A single glutamate anchors this site. It lies in a strand of the target, and three neighboring residues in the second CDR loop of the antibody's heavy chain all hold on to it. The target is the single-stranded DNA-binding protein from Crocinitomicaceae, and the binder is an antibody Fv, a paired heavy and light variable domain. Every structure below, and every gain, loss or tie, is a computed estimate, not a measurement.

Target sequence: MNTVHNSVNLIGRTGINPVIRTFTNGVKLAKFSLATNETIFDPNGKTIKTQWHNLVAWGKKAELIEKYVKKGQMIAVEGKLINKVLTDLNGKKSKLTQIQVDEILLINQQLKHA

Starting design: VH: DVQLQESGPSLVKPSQTLSLTCSVTGDPKGAPYSSWIRKFPGNRLEYMGYVILRHMIVYNPSLKSRISITRDTSKNQYYLDLNSVTTEDTATYYCANMLYDYWGQGTLVTVSA VL: DIVLTQSPATLSVTPGNSVSLSCRASQSESGDHHWYQQKSHESPRLLIKFADTRVSGIPSRFSGSGSGTDFTLSINSVETEDFGMYFCQQFDFIPFTFGGGTKLEIK

Computed backbone of the complex, before any changes:
Amino acid sequence: MNTVHNSVNLIGRTGINPVIRTFTNGVKLAKFSLATNETIFDPNGKTIKTQWHNLVAWGKKAELIEKYVKKGQMIAVEGKLINKVLTDLNGKKSKLTQIQVDEILLINQQLKHA
Amino acid sequence: DVQLQESGPSLVKPSQTLSLTCSVTGDPKGAPYSSWIRKFPGNRLEYMGYVILRHMIVYNPSLKSRISITRDTSKNQYYLDLNSVTTEDTATYYCANMLYDYWGQGTLVTVSA
Amino acid sequence: DIVLTQSPATLSVTPGNSVSLSCRASQSESGDHHWYQQKSHESPRLLIKFADTRVSGIPSRFSGSGSGTDFTLSINSVETEDFGMYFCQQFDFIPFTFGGGTKLEIK
């Protein structure tokens, strides 16, 4: 809402095992995938279409992901698109689209005793 | 501990807008969720919408043309507007955080001519 | 949206007897299926999470079971404090939805 020129909102479930890197300056990077589902209605009934998204998170958010995110966890993410151009050893270029996480919420029920 | 309290009018006329406020205490700023749920006289529960994180809002599709949910983080308040109400909108309205099972007391809103 | 159909709509029982409440989902769930109780003049409260896990502080006479599309809440030896409304909820797919409720009342 505050920054409409590059804003992504996703609610979905995580794939297998985040990949964590720790850089020499101590900063952590988490890479993981998120599946979002859409119900498609057609004359033959309904089907579920799944889209997989590549997410990256830095610093404290990477630490949360390392500690608490497991396969199948429902999460909400607010972030932005990052496009990278990768060049292989033969000079061939490819594009990688990632979503940089700005905010994350692990969607699970927790109970609070009065 | 988190506490939620609904406030607003108890009587609204047909075709008007129903406006309710959810006040949240004990919630850290930036703690990112509230939902609106209503219970009809026949005891059926219906979700109305959720505010998740800073600005993600999910509405019940059946209400999408009439509903608006907003927040004021400085006051730790969430607002529900339901436009063009009819007698079918008579219900007890709750604000809730279903992730942690926190519910307000509910406020009965009657829509009648 | 996933539709949850609860049956029966009303269940009359004499205290001390046991009952089972049914909830059927319009499509298969992955297990984020929950049960709420709402007594007169109170807000709902969570009884059973993830189909079969009793919330801390909930009496052992309450239990849940089921998977996929069919879920059951069981109350062994109903007590007078148990009368009220019972709702199932799916928490697998947004928007999260509730069943129509079962009213548990004294016979």

Residues are numbered sequentially along each chain, not by an antibody scheme. The glutamate is the target's E78. In the starting model, heavy-chain R54 forms a salt bridge with it, and R54, H55 and M56 each give it a backbone hydrogen bond. Beside them, heavy-chain L53 lies against A76, E78, E103, I104 and L105. The light chain covers another part of the site, where D32 and D92 both pair with the target's R13 and F96 rests on M74. Each variant below changes two residues of the running best, so its outcome belongs to the pair.

## Variant 1: light-chain K49→V + F96→V

K49 is a framework residue with only slight contact to the target's Q109 and L111. F96, in CDR-L3, packs against M74. Both become valine.

This variant is predicted to bind worse than the starting design, which remains the running best. The model does not place either valine reliably, so there are no new contacts to read. One plausible reason is size: valine offers M74 much less surface than phenylalanine does.

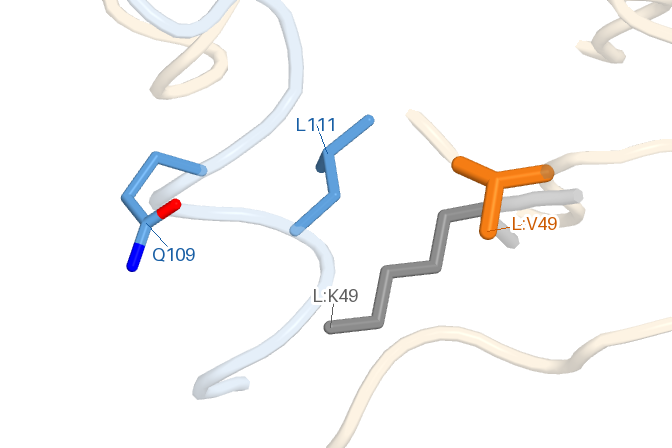
Light-chain K49→V near the target's Q109 and L111, with the old side chain in gray, the new one in orange and the target's residues in blue. These views use one predicted model apiece and draw its polar contacts as dashes; the discussion ignores those that don't recur across predictions.

## Variant 2: heavy-chain P32→K + M56→I

P32, in CDR-H1, just grazes the target's L105. M56, in CDR-H2, packs on N9, L10, I11, A76 and E78, and its backbone hydrogen-bonds to E78.

The pair scores above the starting design and becomes the running best, so both substitutions are carried forward. K32 now forms a salt bridge with E103, a natural match of opposite charges that may contribute to the gain. I56 touches fewer residues (N9, I11 and E78) but keeps the backbone hydrogen bond. In the light chain, I94 now reaches M74 and F96 reaches I107, while L46 lets go of L111.

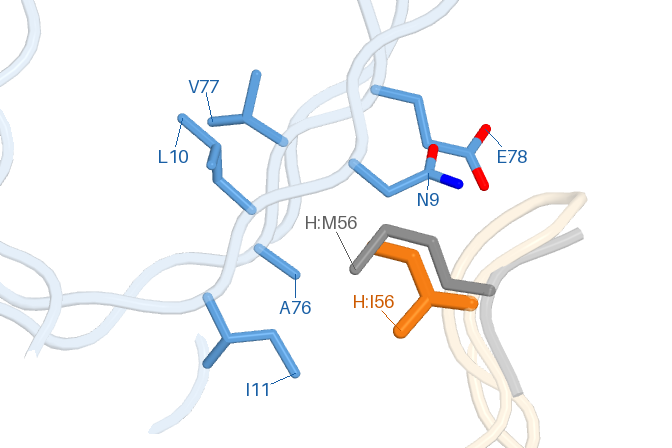
Heavy-chain M56→I with the target's N9, L10, I11, A76, V77 and E78.

## Variant 3: heavy-chain H55→R + light-chain D32→Y

H55 packs on E78 and hydrogen-bonds to it through its backbone. Light-chain D32, in CDR-L1, no longer pairs with R13 in the running best and only brushes N108.

Predicted binding is essentially unchanged, and the running best stays in place. R55 adds a salt bridge to E78 and hydrogen bonds to S7 and N9, and Y32 packs on N108. Light-chain I94 loses M74. The contacts alone do not explain why so many additions bring no predicted gain.

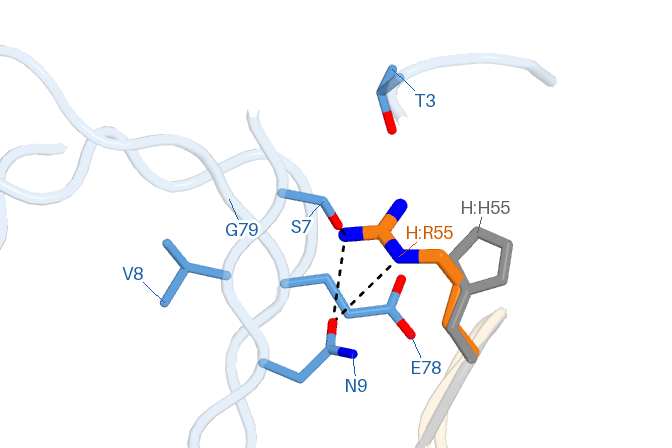
Heavy-chain H55→R with the target's T3, S7, V8, N9, E78 and G79.

## Variant 4: heavy-chain K29→Y + L53→W

K29, in CDR-H1, has no lasting contact with the target. L53 is one of the busiest residues in CDR-H2, packing on A76, V77, E78, E103, I104 and L105.

Far worse binding is predicted, and neither substitution is kept. The model finds no dependable position for Y29 or W53. Tryptophan is much bulkier than leucine, so it may not fit where L53 is already surrounded by contacts.

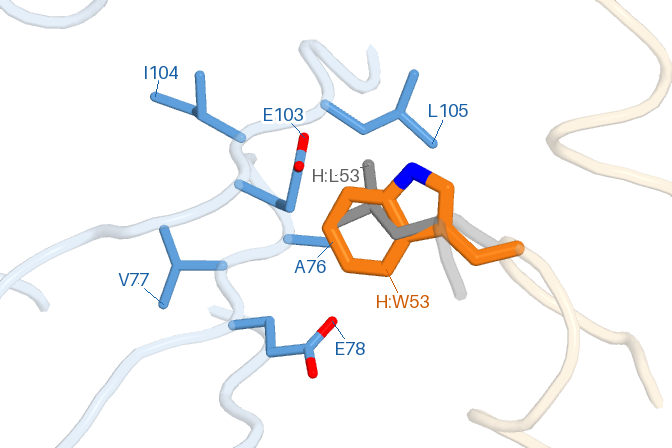
Heavy-chain L53→W with the target's A76, V77, E78, E103, I104 and L105.

## Variant 5: heavy-chain I52→L + Y100→W

I52, in CDR-H2, lies at the edge of contact with I11, A76, E78, L105 and I107. Y100, in CDR-H3, lightly touches Q110 and K112.

Although both changes look conservative, this variant scores far below the running best, which is retained. Neither new side chain can be placed with confidence, and the earlier light contacts do not account for so large a drop.

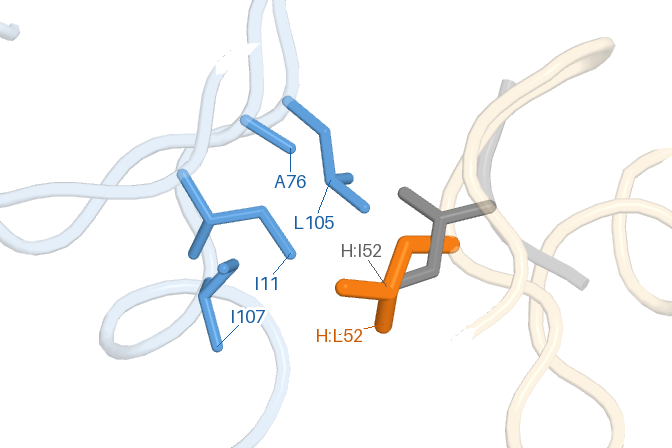
Heavy-chain I52→L with the target's I11, A76, L105 and I107.

## Variant 6: light-chain I94→L + F96→V

Both residues are in CDR-L3. I94 packs on I11 and M74, and F96 on M74 and I107.

The variant is predicted to bind worse, so I94 and F96 stay. L94 keeps I11 but loses M74, and V96 has no steady contact at all. The smaller valine probably falls short of the surface that phenylalanine covers. New packing by heavy-chain I52 on A76 and L105, and by light-chain D32 on N108, does not make up the difference.

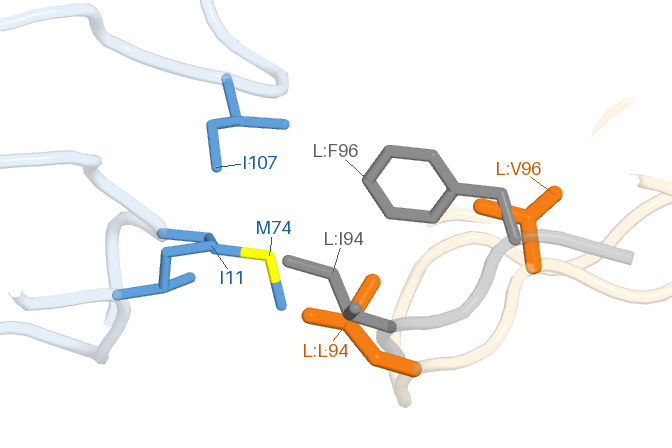
Light-chain I94→L and F96→V with the target's I11, M74 and I107.

## Variant 7: light-chain D32→Y + F91→S

D32 returns to the test, still barely touching N108. F91, in CDR-L3, makes only faint contact with I107 and N108.

Here the variant scores above the running best and replaces it, with Y32 and S91 both carried forward. Y32 packs on N108, while S91 hydrogen-bonds to N108 through both its backbone and its side chain. A small polar serine plausibly suits a polar asparagine better than a greasy ring does. F96 gives up M74 but still has I107.

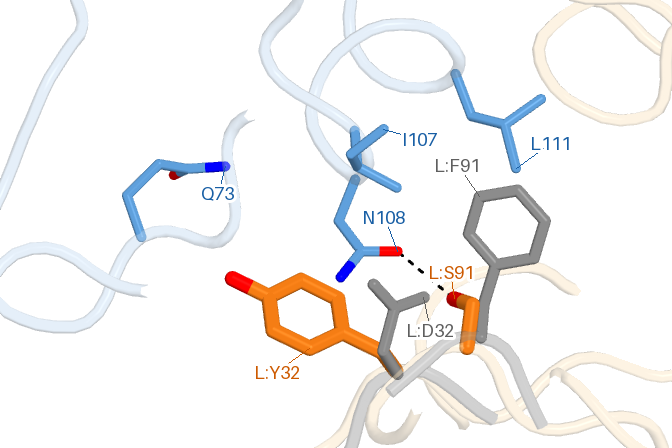
Light-chain D32→Y and F91→S with the target's Q73, I107, N108 and L111.

## Variant 8: heavy-chain I57→V + L99→N

I57, in CDR-H2, has no steady contact. L99, in CDR-H3, packs on Q110.

Worse binding is predicted, and the running best does not change. V57 remains out of contact. N99 looks busier than L99 did: its side chain hydrogen-bonds to the backbone of L106 and N108, and it packs on I107 and Q109. Light-chain F96 also regains M74. On contacts alone this should look like an improvement, so the result goes unexplained.

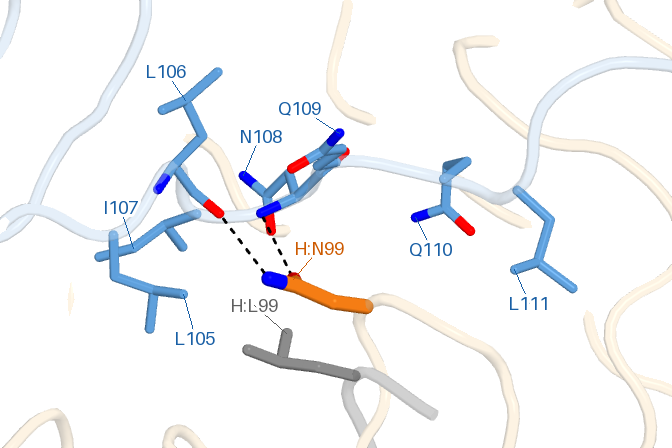
Heavy-chain L99→N with the target's L105, L106, I107, N108, Q109, Q110 and L111.

## Variant 9: heavy-chain Y100→N + light-chain S91→Q

Y100 now packs on Q110. S91 holds N108 with its backbone and side-chain hydrogen bonds.

The variant scores below the running best and is set aside. N100 has no lasting contact, and Q91 keeps only the backbone hydrogen bond. Losing the broad aromatic face of Y100 is a likely contributor, though the pair cannot separate the two changes. Heavy-chain I52 picks up I11 and A76.

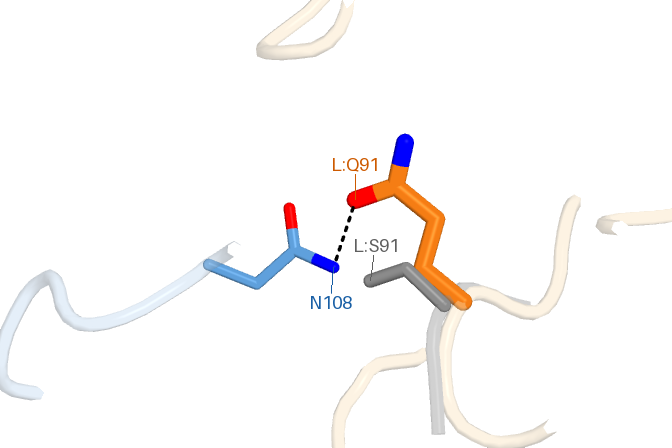
Light-chain S91→Q with the target's N108.

## Variant 10: light-chain S91→T + D92→S

S91 makes the same two hydrogen bonds to N108. Its neighbor D92 holds R13 with a salt bridge and a backbone hydrogen bond.

A large loss is predicted, and S91 and D92 are retained. The model has no trustworthy placement for T91 or S92. Serine carries no charge, so it cannot replace the salt bridge to R13, which may explain part of the drop.

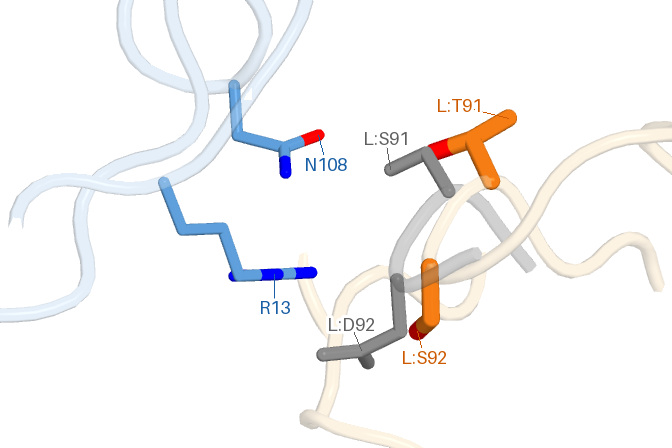
Light-chain S91→T and D92→S, laid onto the earlier design's pose, with the target's R13 and N108.

## Variant 11: heavy-chain L99→Q + D101→Y

Both positions are in CDR-H3. L99 packs on Q110, and D101 has no steady contact with the target.

This variant is predicted to bind far better and becomes the running best, carrying Q99 and Y101 forward. The new residues themselves do little that is visible: Q99 packs on L111, and Y101 barely meets Q110. More changes around them, as heavy-chain Y33 reaches I107, heavy-chain Y100 reaches H113 and light-chain K49 hydrogen-bonds to Q110. The gain may therefore come partly from neighboring residues settling better, but the contacts do not show which substitution matters more.

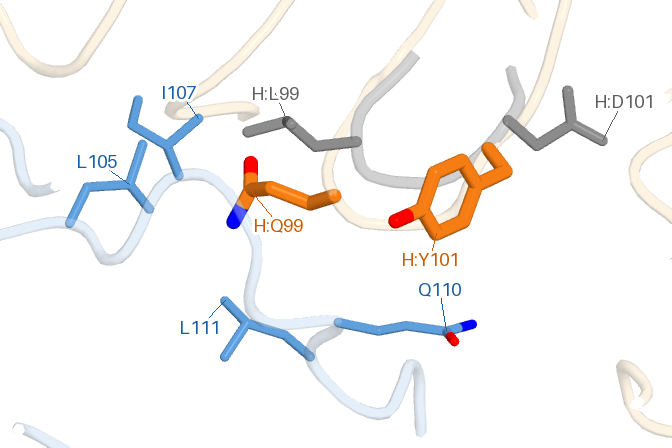
Heavy-chain L99→Q and D101→Y with the target's L105, I107, Q110 and L111.

## Variant 12: light-chain H34→Q + K49→R

H34, in CDR-L1, scarcely touches N108. K49 now packs on Q110 and hydrogen-bonds to it.

The prediction is a near tie, so the running best keeps H34 and K49. Q34 has no steady contact. R49 exchanges the Q110 bond for one from its side chain to the backbone of Q109, and I94 gains I11. Arginine, like lysine, is positively charged and can hydrogen-bond, which may be why little changes.

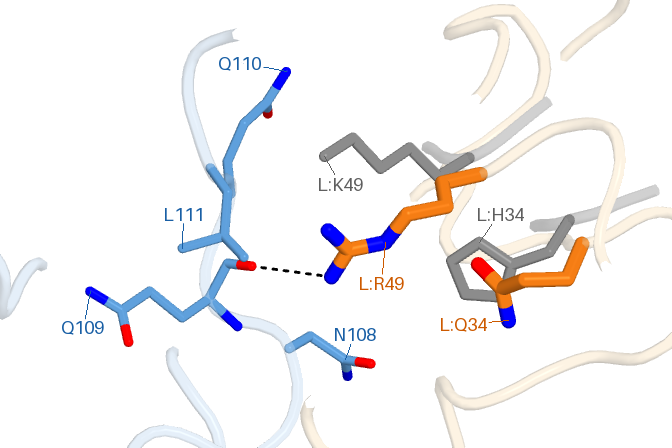
Light-chain H34→Q and K49→R with the target's N108, Q109, Q110 and L111.

## Variant 13: light-chain Y32→S + F96→P

Y32 packs on N108, and F96 packs on I107.

Predicted binding falls sharply, and both aromatic residues stay. S32 still packs on N108 and adds a hydrogen bond from its side chain to the backbone there, but P96 touches nothing steadily. K49 also loses its bond to Q110, while light-chain F50 gains packing on Q109. The loss of F96's aromatic surface against I107 is a reasonable suspect.

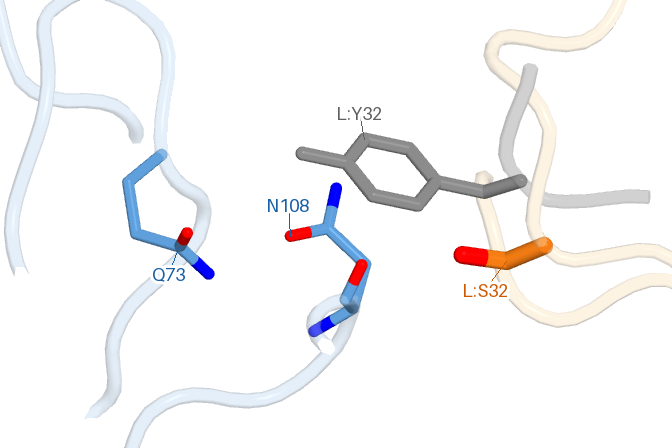
Light-chain Y32→S with the target's Q73 and N108.

## Variant 14: heavy-chain I56→M + light-chain F96→Y

I56 packs on N9, I11 and E78 and has its backbone hydrogen bond to E78. F96 still packs on I107.

The result scores below the running best, which keeps I56 and F96. M56 adds A76 but loses the backbone bond to E78. Y96 only skims M74, I107 and N108, perhaps because its polar hydroxyl is less at home beside greasy side chains. K49's bond to Q110 and S91's side-chain bond to N108 disappear too.

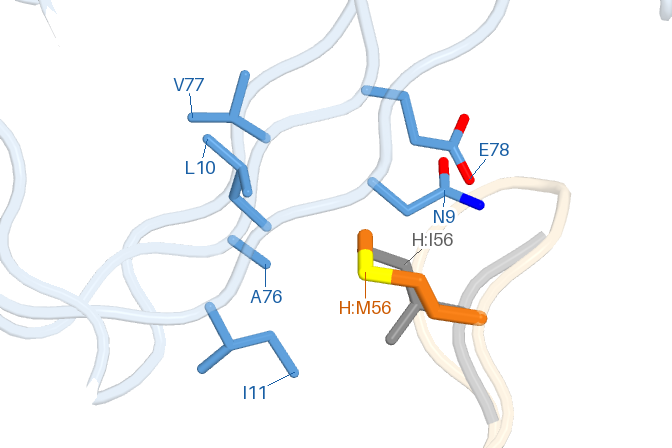
Heavy-chain I56→M with the target's N9, L10, I11, A76, V77 and E78.

## Variant 15: heavy-chain H55→G + I56→V

These neighbors both pack on E78, and both hydrogen-bond to it through their backbones.

The variant is predicted to bind far worse, and H55 and I56 remain. No reliable pose emerges for G55 or V56. Glycine has no side chain to pack on E78, a possible part of the cause.

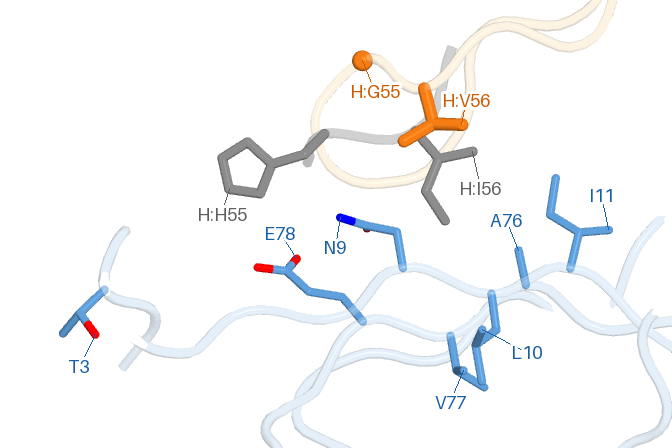
Heavy-chain H55→G and I56→V with the target's T3, N9, L10, I11, A76, V77 and E78.

## Variant 16: light-chain Y32→F + I94→Y

Y32 packs on N108, and I94 on M74.

Another steep predicted drop follows, leaving the running best as it was. The positions of F32 and Y94 are too uncertain to interpret. Tyrosine is larger and more polar than isoleucine, so it may sit poorly against M74.

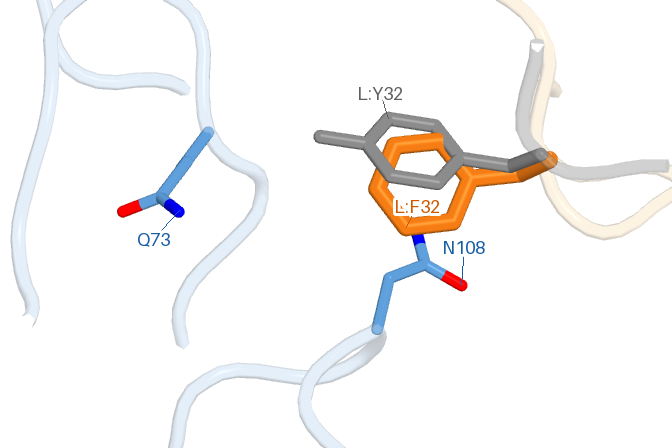
Light-chain Y32→F, laid onto the earlier design's pose, with the target's Q73 and N108.

## Variant 17: heavy-chain Y33→P + light-chain Y32→Q

Heavy-chain Y33, in CDR-H1, packs on L105 and I107. Light-chain Y32 packs on N108.

This variant scores far below the running best, so both tyrosines are kept. Neither replacement settles into a believable position. Both substitutions remove an aromatic ring that was in contact with the target, which probably hurts.

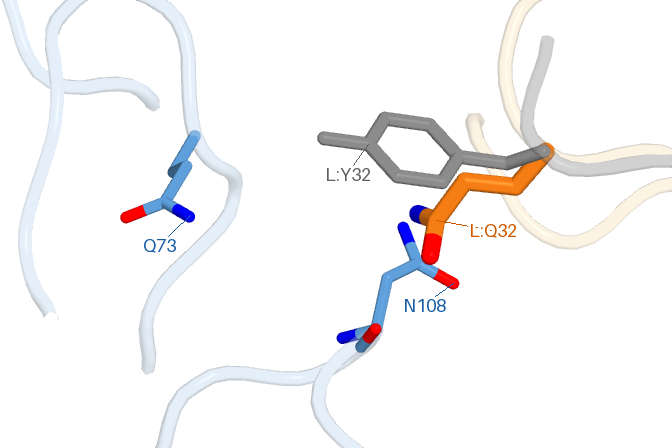
Light-chain Y32→Q, laid onto the earlier design's pose, with the target's Q73 and N108.

## The final design

The overall best is the design from variant 11. It differs from the start by heavy-chain P32→K, M56→I, L99→Q and D101→Y, and light-chain D32→Y and F91→S. It is predicted to bind far better than the starting design. In its final model, E103 is paired with heavy-chain R54, and K32 no longer shows a clear contact.

Final design: VH: DVQLQESGPSLVKPSQTLSLTCSVTGDPKGAKYSSWIRKFPGNRLEYMGYVILRHIIVYNPSLKSRISITRDTSKNQYYLDLNSVTTEDTATYYCANMQYYYWGQGTLVTVSA VL: DIVLTQSPATLSVTPGNSVSLSCRASQSESGYHHWYQQKSHESPRLLIKFADTRVSGIPSRFSGSGSGTDFTLSINSVETEDFGMYFCQQSDFIPFTFGGGTKLEIK

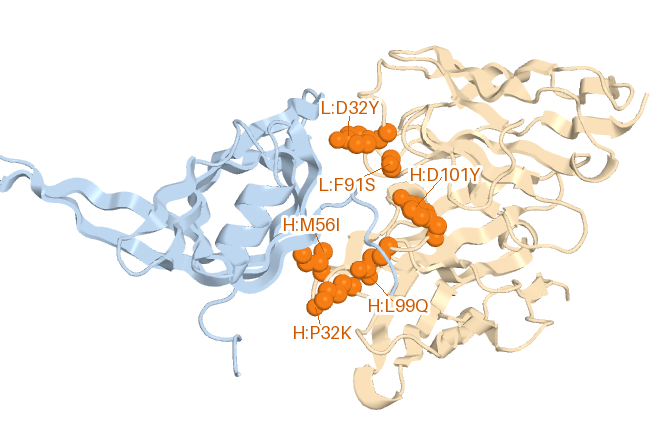
The whole final complex, with the target in pale blue, the binder in pale orange and the side chains that differ from the start as orange spheres.

## What this target wants from a binder

Because every variant changed two residues, these lessons are leanings rather than proofs.

Around E78, the predictions favor a heavy-chain CDR-H2 with leucine at 53, a side chain at 55 and isoleucine at 56. Arginine at 55 was tolerated in a neutral pair, while the pair containing glycine there fell far. Tryptophan at 53, and methionine or valine at 56, appear only in losing pairs once leucine and isoleucine are in place.

Along L105, I107 and the stretch from Q110 to H113, they favor tyrosine at heavy-chain 33 and 100. Glutamine at 99 is favored alongside tyrosine at 101; asparagine at 99, tried with another partner, did not help despite its extra contacts.

In the light chain, N108 favors tyrosine at 32 and a small serine at 91. R13 calls for a negative charge, supplied by D92. For M74 and I107, the predictions favor isoleucine at 94 and phenylalanine at 96; valine, proline and tyrosine at 96 all came in losing pairs. Position 49 seems to want a positive charge, since arginine sat in a neutral pair and valine in a losing one.

What to avoid, then, is trimming the aromatic contacts, removing the charge facing R13, or crowding the leucine at heavy-chain 53. A longer list of contacts is not a reliable guide by itself.